The target is a morphogenetic protein from Enterobacterales, or possibly one domain of it.

Target sequence: MKERGMIFNEYQVRALLDGSMTQVRRPIKWRQTRATEIAERDDGSMWPWSEDAEHVCDYWHPCPFGAVGDVIYVRESFSRLDSFNFFDPAVPHEVPDFWYWADGDPEWGDWTRPQSGAVMPRAASRITLEITGIRVEKLQTANESDLLNDLGDMLEHCETVAGRAFNHAEHYAIAGVPVGLCPEMHGFKAWWDKTNGAGSFDSNPWVWVIEFKVVPNVQDNPA

Starting minibinder sequence: GAMTKEDQIAWTREVAKRASPEVRAQLEELIRELEGADDEDEALELSKAKRKVLRDNQRRKQQ

Computed backbone of the complex, before any changes:
């Protein structure tokens, strides 16, 4: 069992916490892999492949995020506690070291500015996932509902690219103007392209689909 | 932050300006429901469901 960090934004973290997110999609980074193509394995599944230059045989490239049974610790936006008022009744009995911005604005304490999950230490991670499945698919092969679950609650947030694109497309759809993709998928496409590069959604790229379940945070092996 | 009840009302008014009379009447009713709601979360869920029905109806008309 190996343990790796993965970054989730606050909208996705909320979906992990409420149990609605059970899979995530990440593009295959062709510039970061020695795989030359996606090929079909003996069991019929598609997987990143190259010819092993030394032995002239198949090499099936492992998923950079892990394997089934491996653990992911979730890295999210967080802050550290600078100070607090001992007499403020909002301060909890046991004072936490970290604030997680997926939980909203704190009602107490002086916290550092939000820090990116990229710099989150393992000890600060509160959500642990066990990988239950890994596959490779073309992005647009997925059910729309599965793609939309990658967004967490972004569509409900007008400050996000996804929320703005959804609301704009919904406006025209309700007015009876043909919009092509359903409004929710306009939100997904806008977010996907913002995150992964302009034109990425329309290129219908190969992606890792990582299935998982939330498991108890492992306290025996803090980072 | 999350779209508030007031944000939904404002958005609904803008959509109603461009909608057919039938759809506009339904959106105006939605505005009244939002304005009268005590539970913001319940009101926002109802709004989302009603909007989905309206746009699905328009999509069916486009065949």
């Amino acid at each position: 069992m190996k343990e790796r960090g993965m970054i989730f934004n606050e909208y996705q973290v909320r979906a992990l916490l409420d149990g609605s997110m059970t899979q995530v999609r990440r593009p295959i980074k062709w510039r970061q892999t020695r795989a030359t193509e996606i090929a079909e394995r003996d069991d019929g599944s598609m997987w990143p492949w190259s010819e092993d230059a030394e032995h002239v045989c198949d090499y099936w490239h492992p998923c950079p995020f892990g394997a089934v049974g491996d653990v992911i610790y979730v890295r999210e936006s967080f802050s550290r506690l600078d100070s607090f008022n001992f007499f403020d009744p909002a301060v909890p009995h046991e004072v936490p070291d970290f604030w997680y911005w997926a939980d909203g604005d704190p009602e107490w304490g002086d916290w550092t500015r939000p820090q990116s999950g990229a710099v989150m230490p393992r000890a600060a991670s509160r959500i642990t996932l066990e990988i239950t499945g890994i596959r490779v698919e073309k992005l647009q092969t997925a059910n729309e509902s599965d793609l939309l679950n990658d967004l967490g609650d972004m569509l409900e947030h007008c400050e996000t690219v996804a929320g703005r694109a959804f609301n704009h497309a919904e406006h025209y759809a309700i007015a009876g103007v043909p919009v092509g993709l359903c409004p929710e998928m306009h939100g997904f496409k806008a977010w996907w392209d913002k995150t992964n590069g302009a034109g990425s959604f329309d290129s219908n790229p190969w992606v890792w689909v990582i299935e998982f379940k939330v498991v108890p945070n492992v306290q025996d092996n803090p980072a | 932050g999350a779209m508030t009840k007031e944000d939904q009302i404002a958005w609904t008014r803008e959509v109603a300006k461009r909608a057919s009379p039938e759809v506009r009447a339904q959106l105006e009713e939605l505005i009244r429901e939002l304005e009268g709601a005590d539970d913001e979360d319940e009101a926002l869920e109802l709004s989302k469901a009603k909007r989905k029905v309206l746009r699905d109806n328009q999509r069916r008309k486009q065949q």

All structures and binding changes are computed rather than measured, reflecting how a structure prediction model rates each variant's interface.

## Candidate 1: Val15Met and Arg18Asp

On the binder's first helix, Val15 rests against the target's His171 and Ile174, and Arg18 leans on His171. What happens with Val15Met and Arg18Asp together?

The candidate far outperforms the starting design in silico and becomes the parent, the design on which further mutations are made. Met15 keeps valine's partners and reaches the target's Glu170, while Asp18 hydrogen-bonds to His171. The binder's Gly1 loses a backbone hydrogen bond to target Glu159. Broader packing and the new polar contact may both help, but their effects cannot be separated.

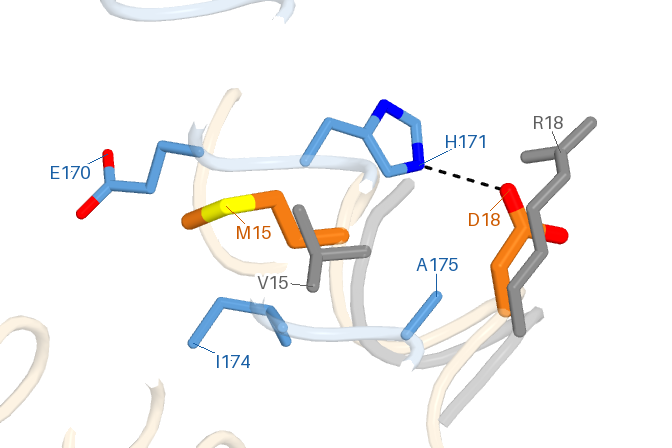
Val15Met and Arg18Asp beside Glu170, His171, Ile174 and Ala175, with old side chains gray, new ones orange and target residues blue. Dashes in these pictures mark polar contacts in a single prediction; the description keeps to bonds found in a majority of the models.

## Candidate 2: Trp11Lys and Met15Gln

The parent's Trp11 lies against target Asn167 and His171, and Met15 covers Glu170, His171 and Ile174. How do Trp11Lys and Met15Gln fare?

They underperform the parent by a wide margin in silico and are dropped. The model cannot place this binder with confidence. Replacing two largely nonpolar side chains with polar ones probably weakens the packing against the target's helix.

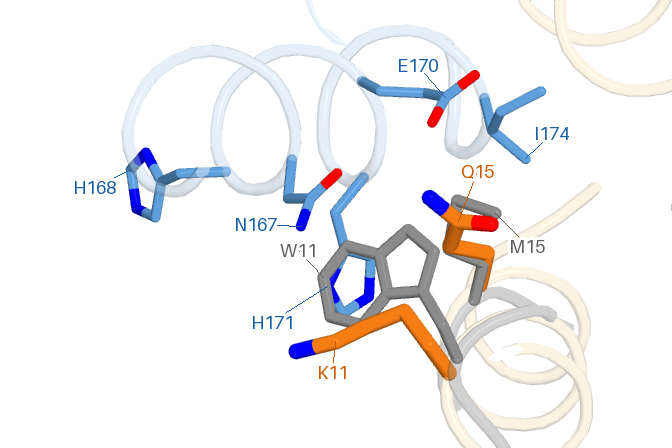
Trp11Lys and Met15Gln laid onto the parent's pose, near target Asn167, His168, Glu170, His171 and Ile174.

## Candidate 3: Leu54Ile

Leu54, on the binder's third helix, only grazes the target's Ile174. What does Leu54Ile do?

It outperforms the parent in silico and is carried forward. Ile54 now sits against Ile174. Isoleucine is the same size as leucine but branches closer to the backbone, a shape that seems to fit this nonpolar neighbor better.

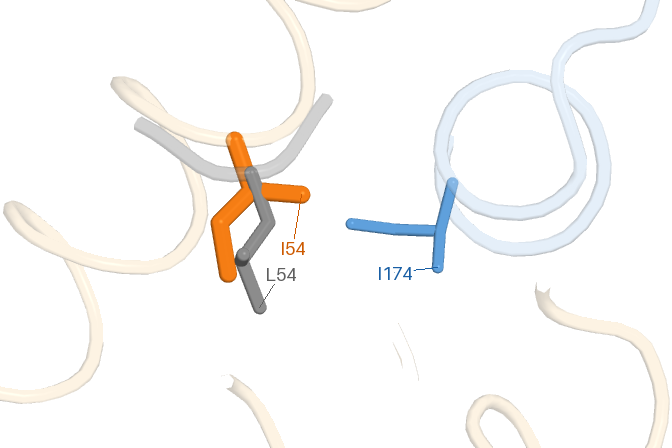
Leu54Ile beside the target's Ile174.

## Candidate 4: Ala2Asp

In the binder's N-terminal loop, Ala2 touches target His157 and hydrogen-bonds to it through the backbone. How does Ala2Asp compare?

In silico it underperforms badly, so alanine stays. Asp2 loses those contacts and lies near the target's Glu159, and the binder's Met3 loses its backbone hydrogen bond with target Glu156. Repulsion between negative charges likely unsettles the loop.

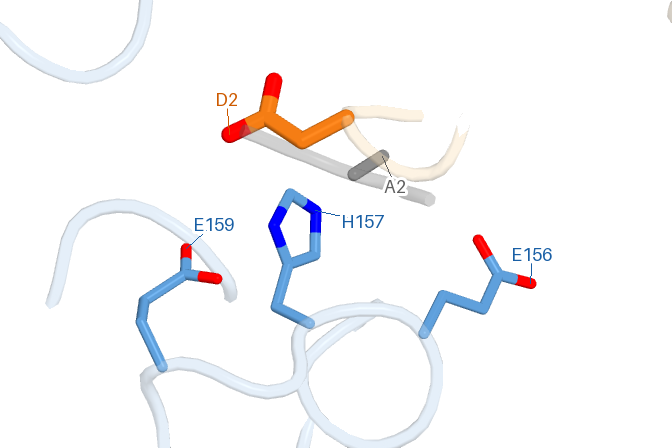
Ala2Asp with target Glu156, His157 and Glu159.

## Candidate 5: Asp18Glu and Gln62Arg

The binder's Asp18 hydrogen-bonds to target His171. Its Gln62, late in the third helix, bonds to the backbone of target Gly176 and rests on Pro178. What follows from Asp18Glu with Gln62Arg?

The pair greatly underperforms in silico and is set aside. No reliable binding arrangement emerges. Both replacements are longer and may overshoot their hydrogen-bond partners, though either could be responsible alone.

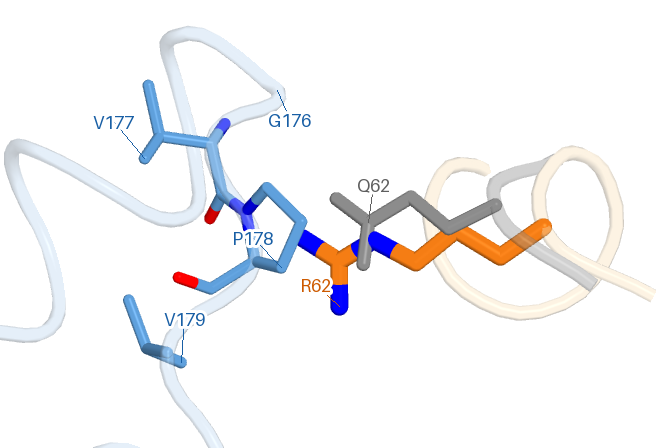
Gln62Arg overlaid on the parent's pose, with target Gly176, Val177, Pro178 and Val179.

## Candidate 6: Lys48Ser

Lys48, on the binder's third helix, forms a salt bridge with the target's Glu156. What is the effect of Lys48Ser?

This candidate heavily underperforms in silico, and the parent stands. Its position on the target is uncertain. Serine is short and uncharged, so it cannot replace the salt bridge, which appears to be an important anchor.

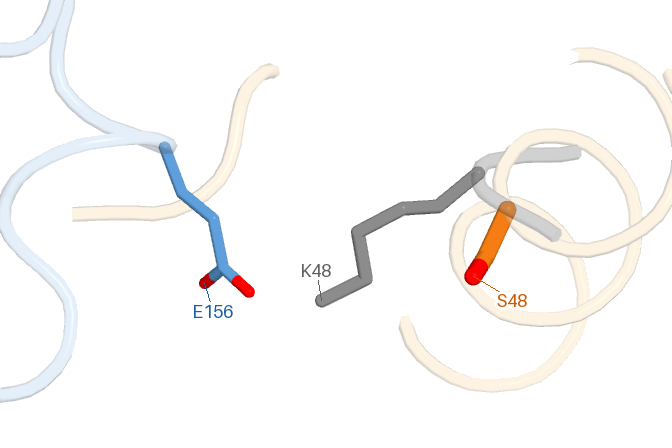
Lys48Ser placed on the parent's pose, beside target Glu156.

## Candidate 7: Asp18Asn

Asp18Asn swaps the binder's carboxylate that hydrogen-bonds to target His171 for an amide of similar size. How does the design respond?

It underperforms sharply in silico, so Asp18 remains. Asn18 only brushes the target's His171 and Ala175. The binder's Arg51 and Gln58 gain packing against target Ile174, but its first three residues lose contacts with Glu156 and His157. The charged carboxylate is probably the better partner for this histidine, and losing it may shift the whole binder.

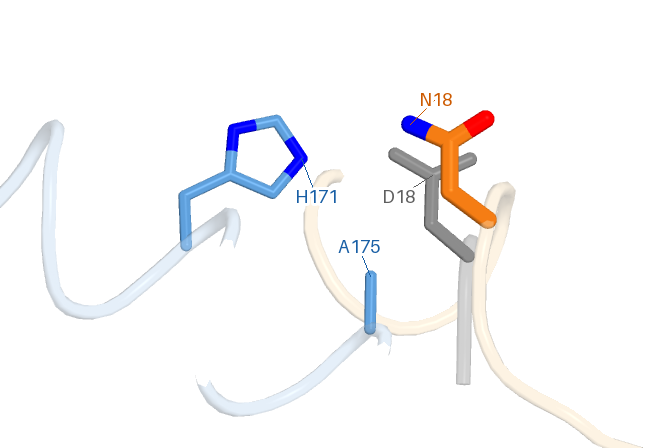
Asp18Asn near the target's His171 and Ala175.

## Candidate 8: Gly1His

The binder's Gly1 uses its backbone to hydrogen-bond to target His157. What comes of adding a side chain with Gly1His?

The candidate performs about level with the parent in silico and is not adopted. His1 makes the same bond, which suggests that the backbone does the work here.

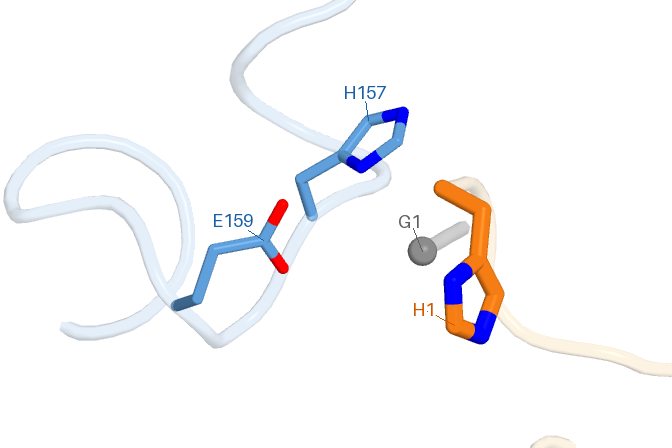
Gly1His with target His157 and Glu159.

## Candidate 9: Arg59Gln and Gln62Val

The binder's Arg59 and Gln62 hydrogen-bond to the backbone of a target loop, at Gly180 and Gly176 respectively, and Gln62 also touches Pro178. Where do Arg59Gln and Gln62Val leave the design?

It far underperforms the parent in silico, and neither mutation is kept. The model finds no dependable placement. Valine's side chain cannot hydrogen-bond and glutamine has less reach than arginine, so either change could loosen the hold on the loop.

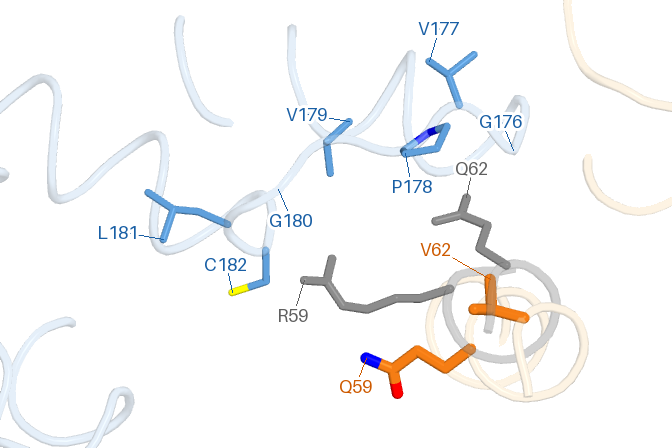
Arg59Gln and Gln62Val laid onto the parent's pose, along target residues Gly176 through Cys182.

## Candidate 10: Arg55Gln and Gln58Met

The binder's Arg55 lies against target Glu170, Ala173, Ile174 and Pro183, forming salt bridges with Glu170 and Glu184. Its neighbor Gln58 bonds to the backbone of Ile174 and touches Gly176. What do Arg55Gln and Gln58Met bring?

Together they underperform severely in silico and are discarded. The modelled complex is too uncertain to read. Glutamine lacks arginine's charge and methionine lacks glutamine's amide, so lost polar contacts at either position are a plausible cause.

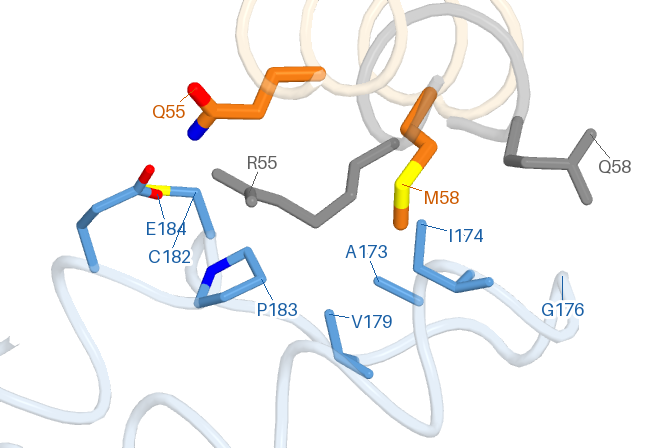
Arg55Gln and Gln58Met on the parent's pose, with target residues including Ala173, Ile174, Gly176, Pro183 and Glu184.

## Candidate 11: Gln58Arg

What if Gln58Arg alone replaces the binder glutamine that bonds to target Ile174's backbone and lies against Gly176?

The result underperforms by a large margin in silico, leaving the parent unchanged. No trustworthy pose is predicted. Arginine can also donate hydrogen bonds, so the trouble may be its length or charge so close to the target's backbone.

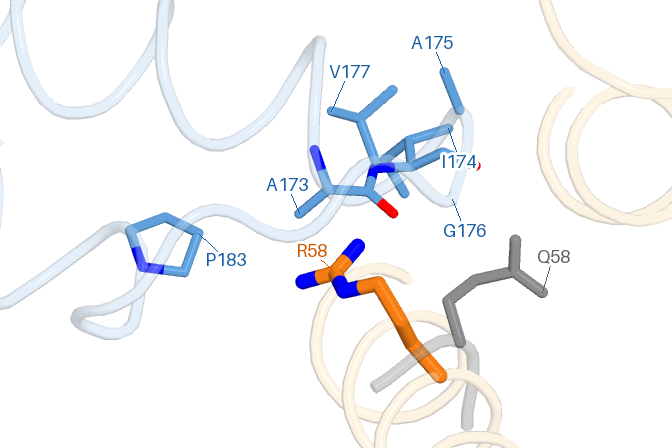
Gln58Arg overlaid on the parent's pose, near target Ala173 through Val177 and Pro183.

## Candidate 12: Leu27Phe and Arg55Glu

Leu27, on the binder's second helix, scarcely reaches target Ile174, while Arg55 packs against it and pairs with Glu170 and Glu184. How do Leu27Phe and Arg55Glu perform?

In silico they greatly underperform the parent, which is retained. The binder has no well-defined placement. A negative charge facing two target glutamates is a likely cause, although the bulkier phenylalanine may contribute.

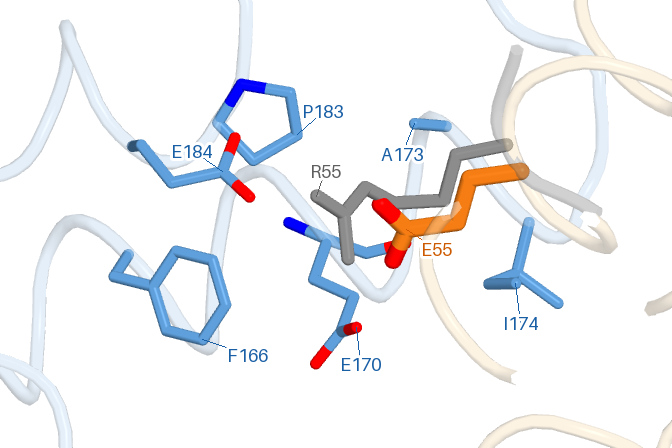
Arg55Glu placed on the parent's pose, among target Phe166, Glu170, Ala173, Ile174, Pro183 and Glu184.

## Candidate 13: Asp18Asn and Gln62Arg

The binder's Asp18 bonds to target His171, and its Gln62 contacts Gly176 and Pro178. What happens when Asp18Asn is combined with Gln62Arg?

The combination underperforms steeply in silico and is dropped. The model cannot settle on how it binds. Asp18Asn is already very costly alone, so this says little about arginine at position 62.

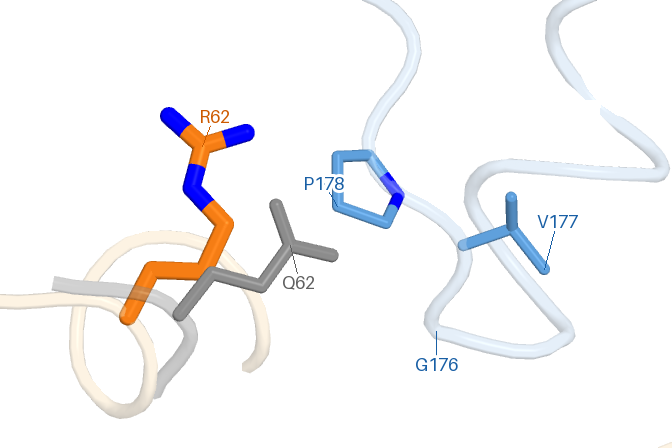
Gln62Arg laid onto the parent's pose, beside target Gly176, Val177 and Pro178.

## Candidate 14: Ala2Lys

The binder's Ala2 meets target His157 through packing and a backbone hydrogen bond. What does Ala2Lys change?

This candidate outperforms the parent in silico and takes its place. Lys2 keeps both His157 contacts, lies against the target's Glu156 and forms a salt bridge with it. Set beside Ala2Asp, this suggests that the acidic target loop favors a positive partner.

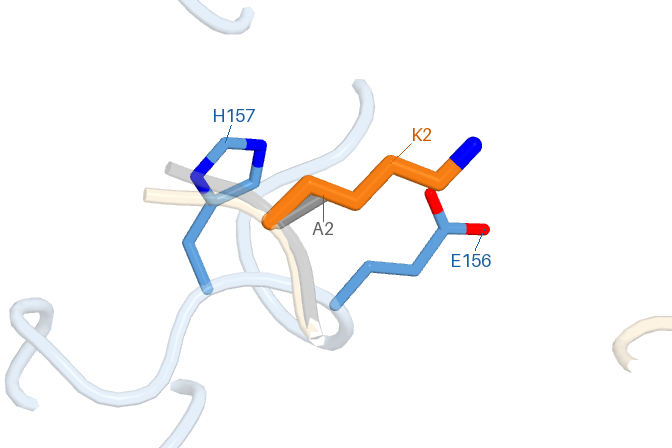
Ala2Lys with the target's Glu156 and His157.

## Candidate 15: Asp18Lys and Arg59Lys

The binder's Asp18 hydrogen-bonds to target His171, and its Arg59 to the backbone of Gly180. How does a candidate with Asp18Lys and Arg59Lys do?

It heavily underperforms in silico, and both mutations are left behind. Its binding geometry is uncertain. Removing the carboxylate at position 18 could explain this, as with Asp18Asn, but lysine may also be a poor substitute for arginine at position 59.

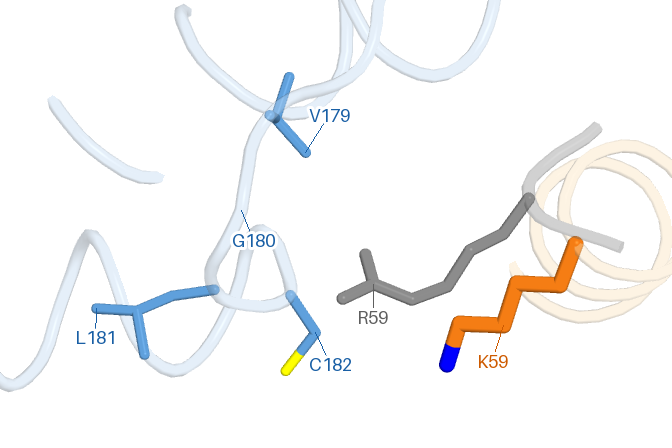
Arg59Lys overlaid on the parent's pose, near target Val179, Gly180, Leu181 and Cys182.

## Candidate 16: Ala49Glu

Ala49, on the binder's third helix, makes no consistent contact with the target. What is the effect of Ala49Glu?

The candidate roughly matches the parent in silico, and the parent stays. Glu49 finds no lasting partner either, which probably explains the tolerance. Elsewhere, the binder's Gln58 stops packing against target Gly176, at no evident cost.

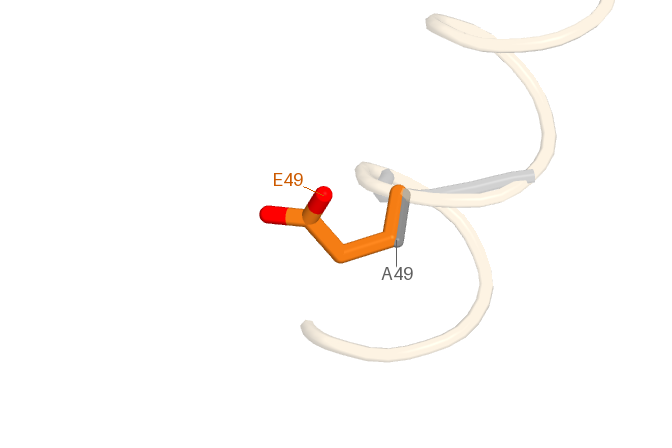
Ala49Glu, with no target residue close enough to be drawn.

## Candidate 17: Met3Phe and Glu14Asp

The binder's Met3 shares a backbone-to-backbone hydrogen bond with target Glu156, and Glu14, on the first helix, lightly touches His171. What do Met3Phe and Glu14Asp yield?

The pair underperforms in silico and is not kept. Phe3 retains the bond and packs against target Glu156 and Cys158, while Asp14 still just skims His171. The binder's Gly1 gains a backbone bond with Cys158 and its Arg51 packs against Ile174, but its Lys2 and Trp11 lose their packing on His157 and His171, respectively. These mixed changes do not clearly explain the result.

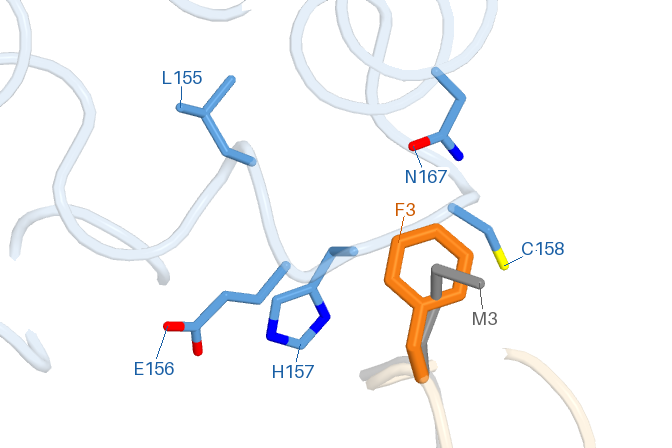
Met3Phe with target Leu155, Glu156, His157, Cys158 and Asn167.

## Candidate 18: Lys2Glu

The binder's Lys2 lies against target Glu156 and His157, with a salt bridge to the former and a backbone hydrogen bond to the latter. How does Lys2Glu compare?

It far underperforms the parent in silico, so lysine stays. Glu2 keeps only the packing against His157. As with aspartate, a negative charge seems poorly suited to this acidic loop.

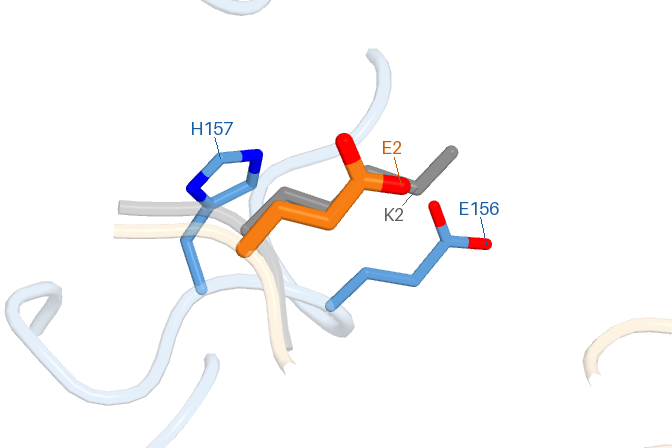
Lys2Glu beside the target's Glu156 and His157.

## What the predictions favor

The best design carries Ala2Lys, Val15Met, Arg18Asp and Leu54Ile. It far outperforms the starting design in silico, and its interface is predicted with confidence.

Final sequence: GKMTKEDQIAWTREMAKDASPEVRAQLEELIRELEGADDEDEALELSKAKRKVIRDNQRRKQQ

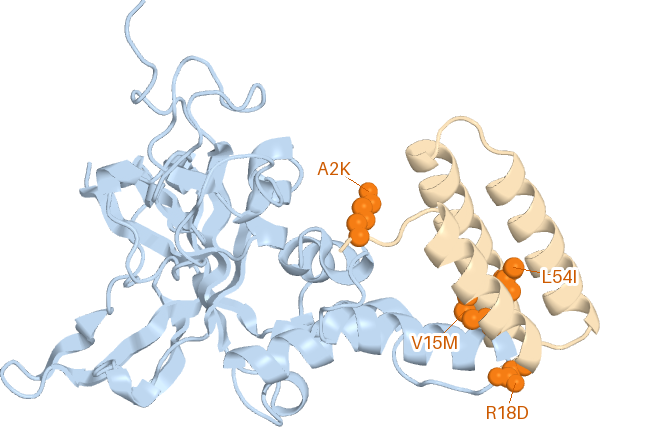
The whole final complex, with the target pale blue, the binder pale orange and side chains that differ from the start as orange spheres.

The predictions favor positive side chains facing the target's glutamates. The binder's Lys2 and Lys48 pair with Glu156, and single mutations support both. Its Arg51 pairs with Glu170 and its Arg55 with Glu170 and Glu184, though Arg51 is never mutated and Arg55 only alongside other changes.

Around the target's His171 and Ile174, they favor nonpolar packing beside a well-placed carboxylate. The binder's Ile54 and Asp18 each have support from a single mutation, while the case for the large, nonpolar Trp11 and Met15 rests on paired ones.

Along the target's backbone from Ile174 to Gly180, they favor hydrogen-bond donors of suitable length: the binder's Gln58, Arg59 and Gln62, of which only Gln58 is tested alone. The binder's first three residues add backbone hydrogen bonds to the target's acidic loop, and positions 1 and 49 tolerate the substitutions tried.

For predicted binding, the clearest things to avoid are an acid at binder position 2, loss of the carboxylate at 18, loss of the positive charge at 48 and arginine at 58. Paired mutations also argue, less directly, against polar replacements at 11 and 15, neutralizing or reversing the charge at 55, and disturbing the donors at 59 and 62.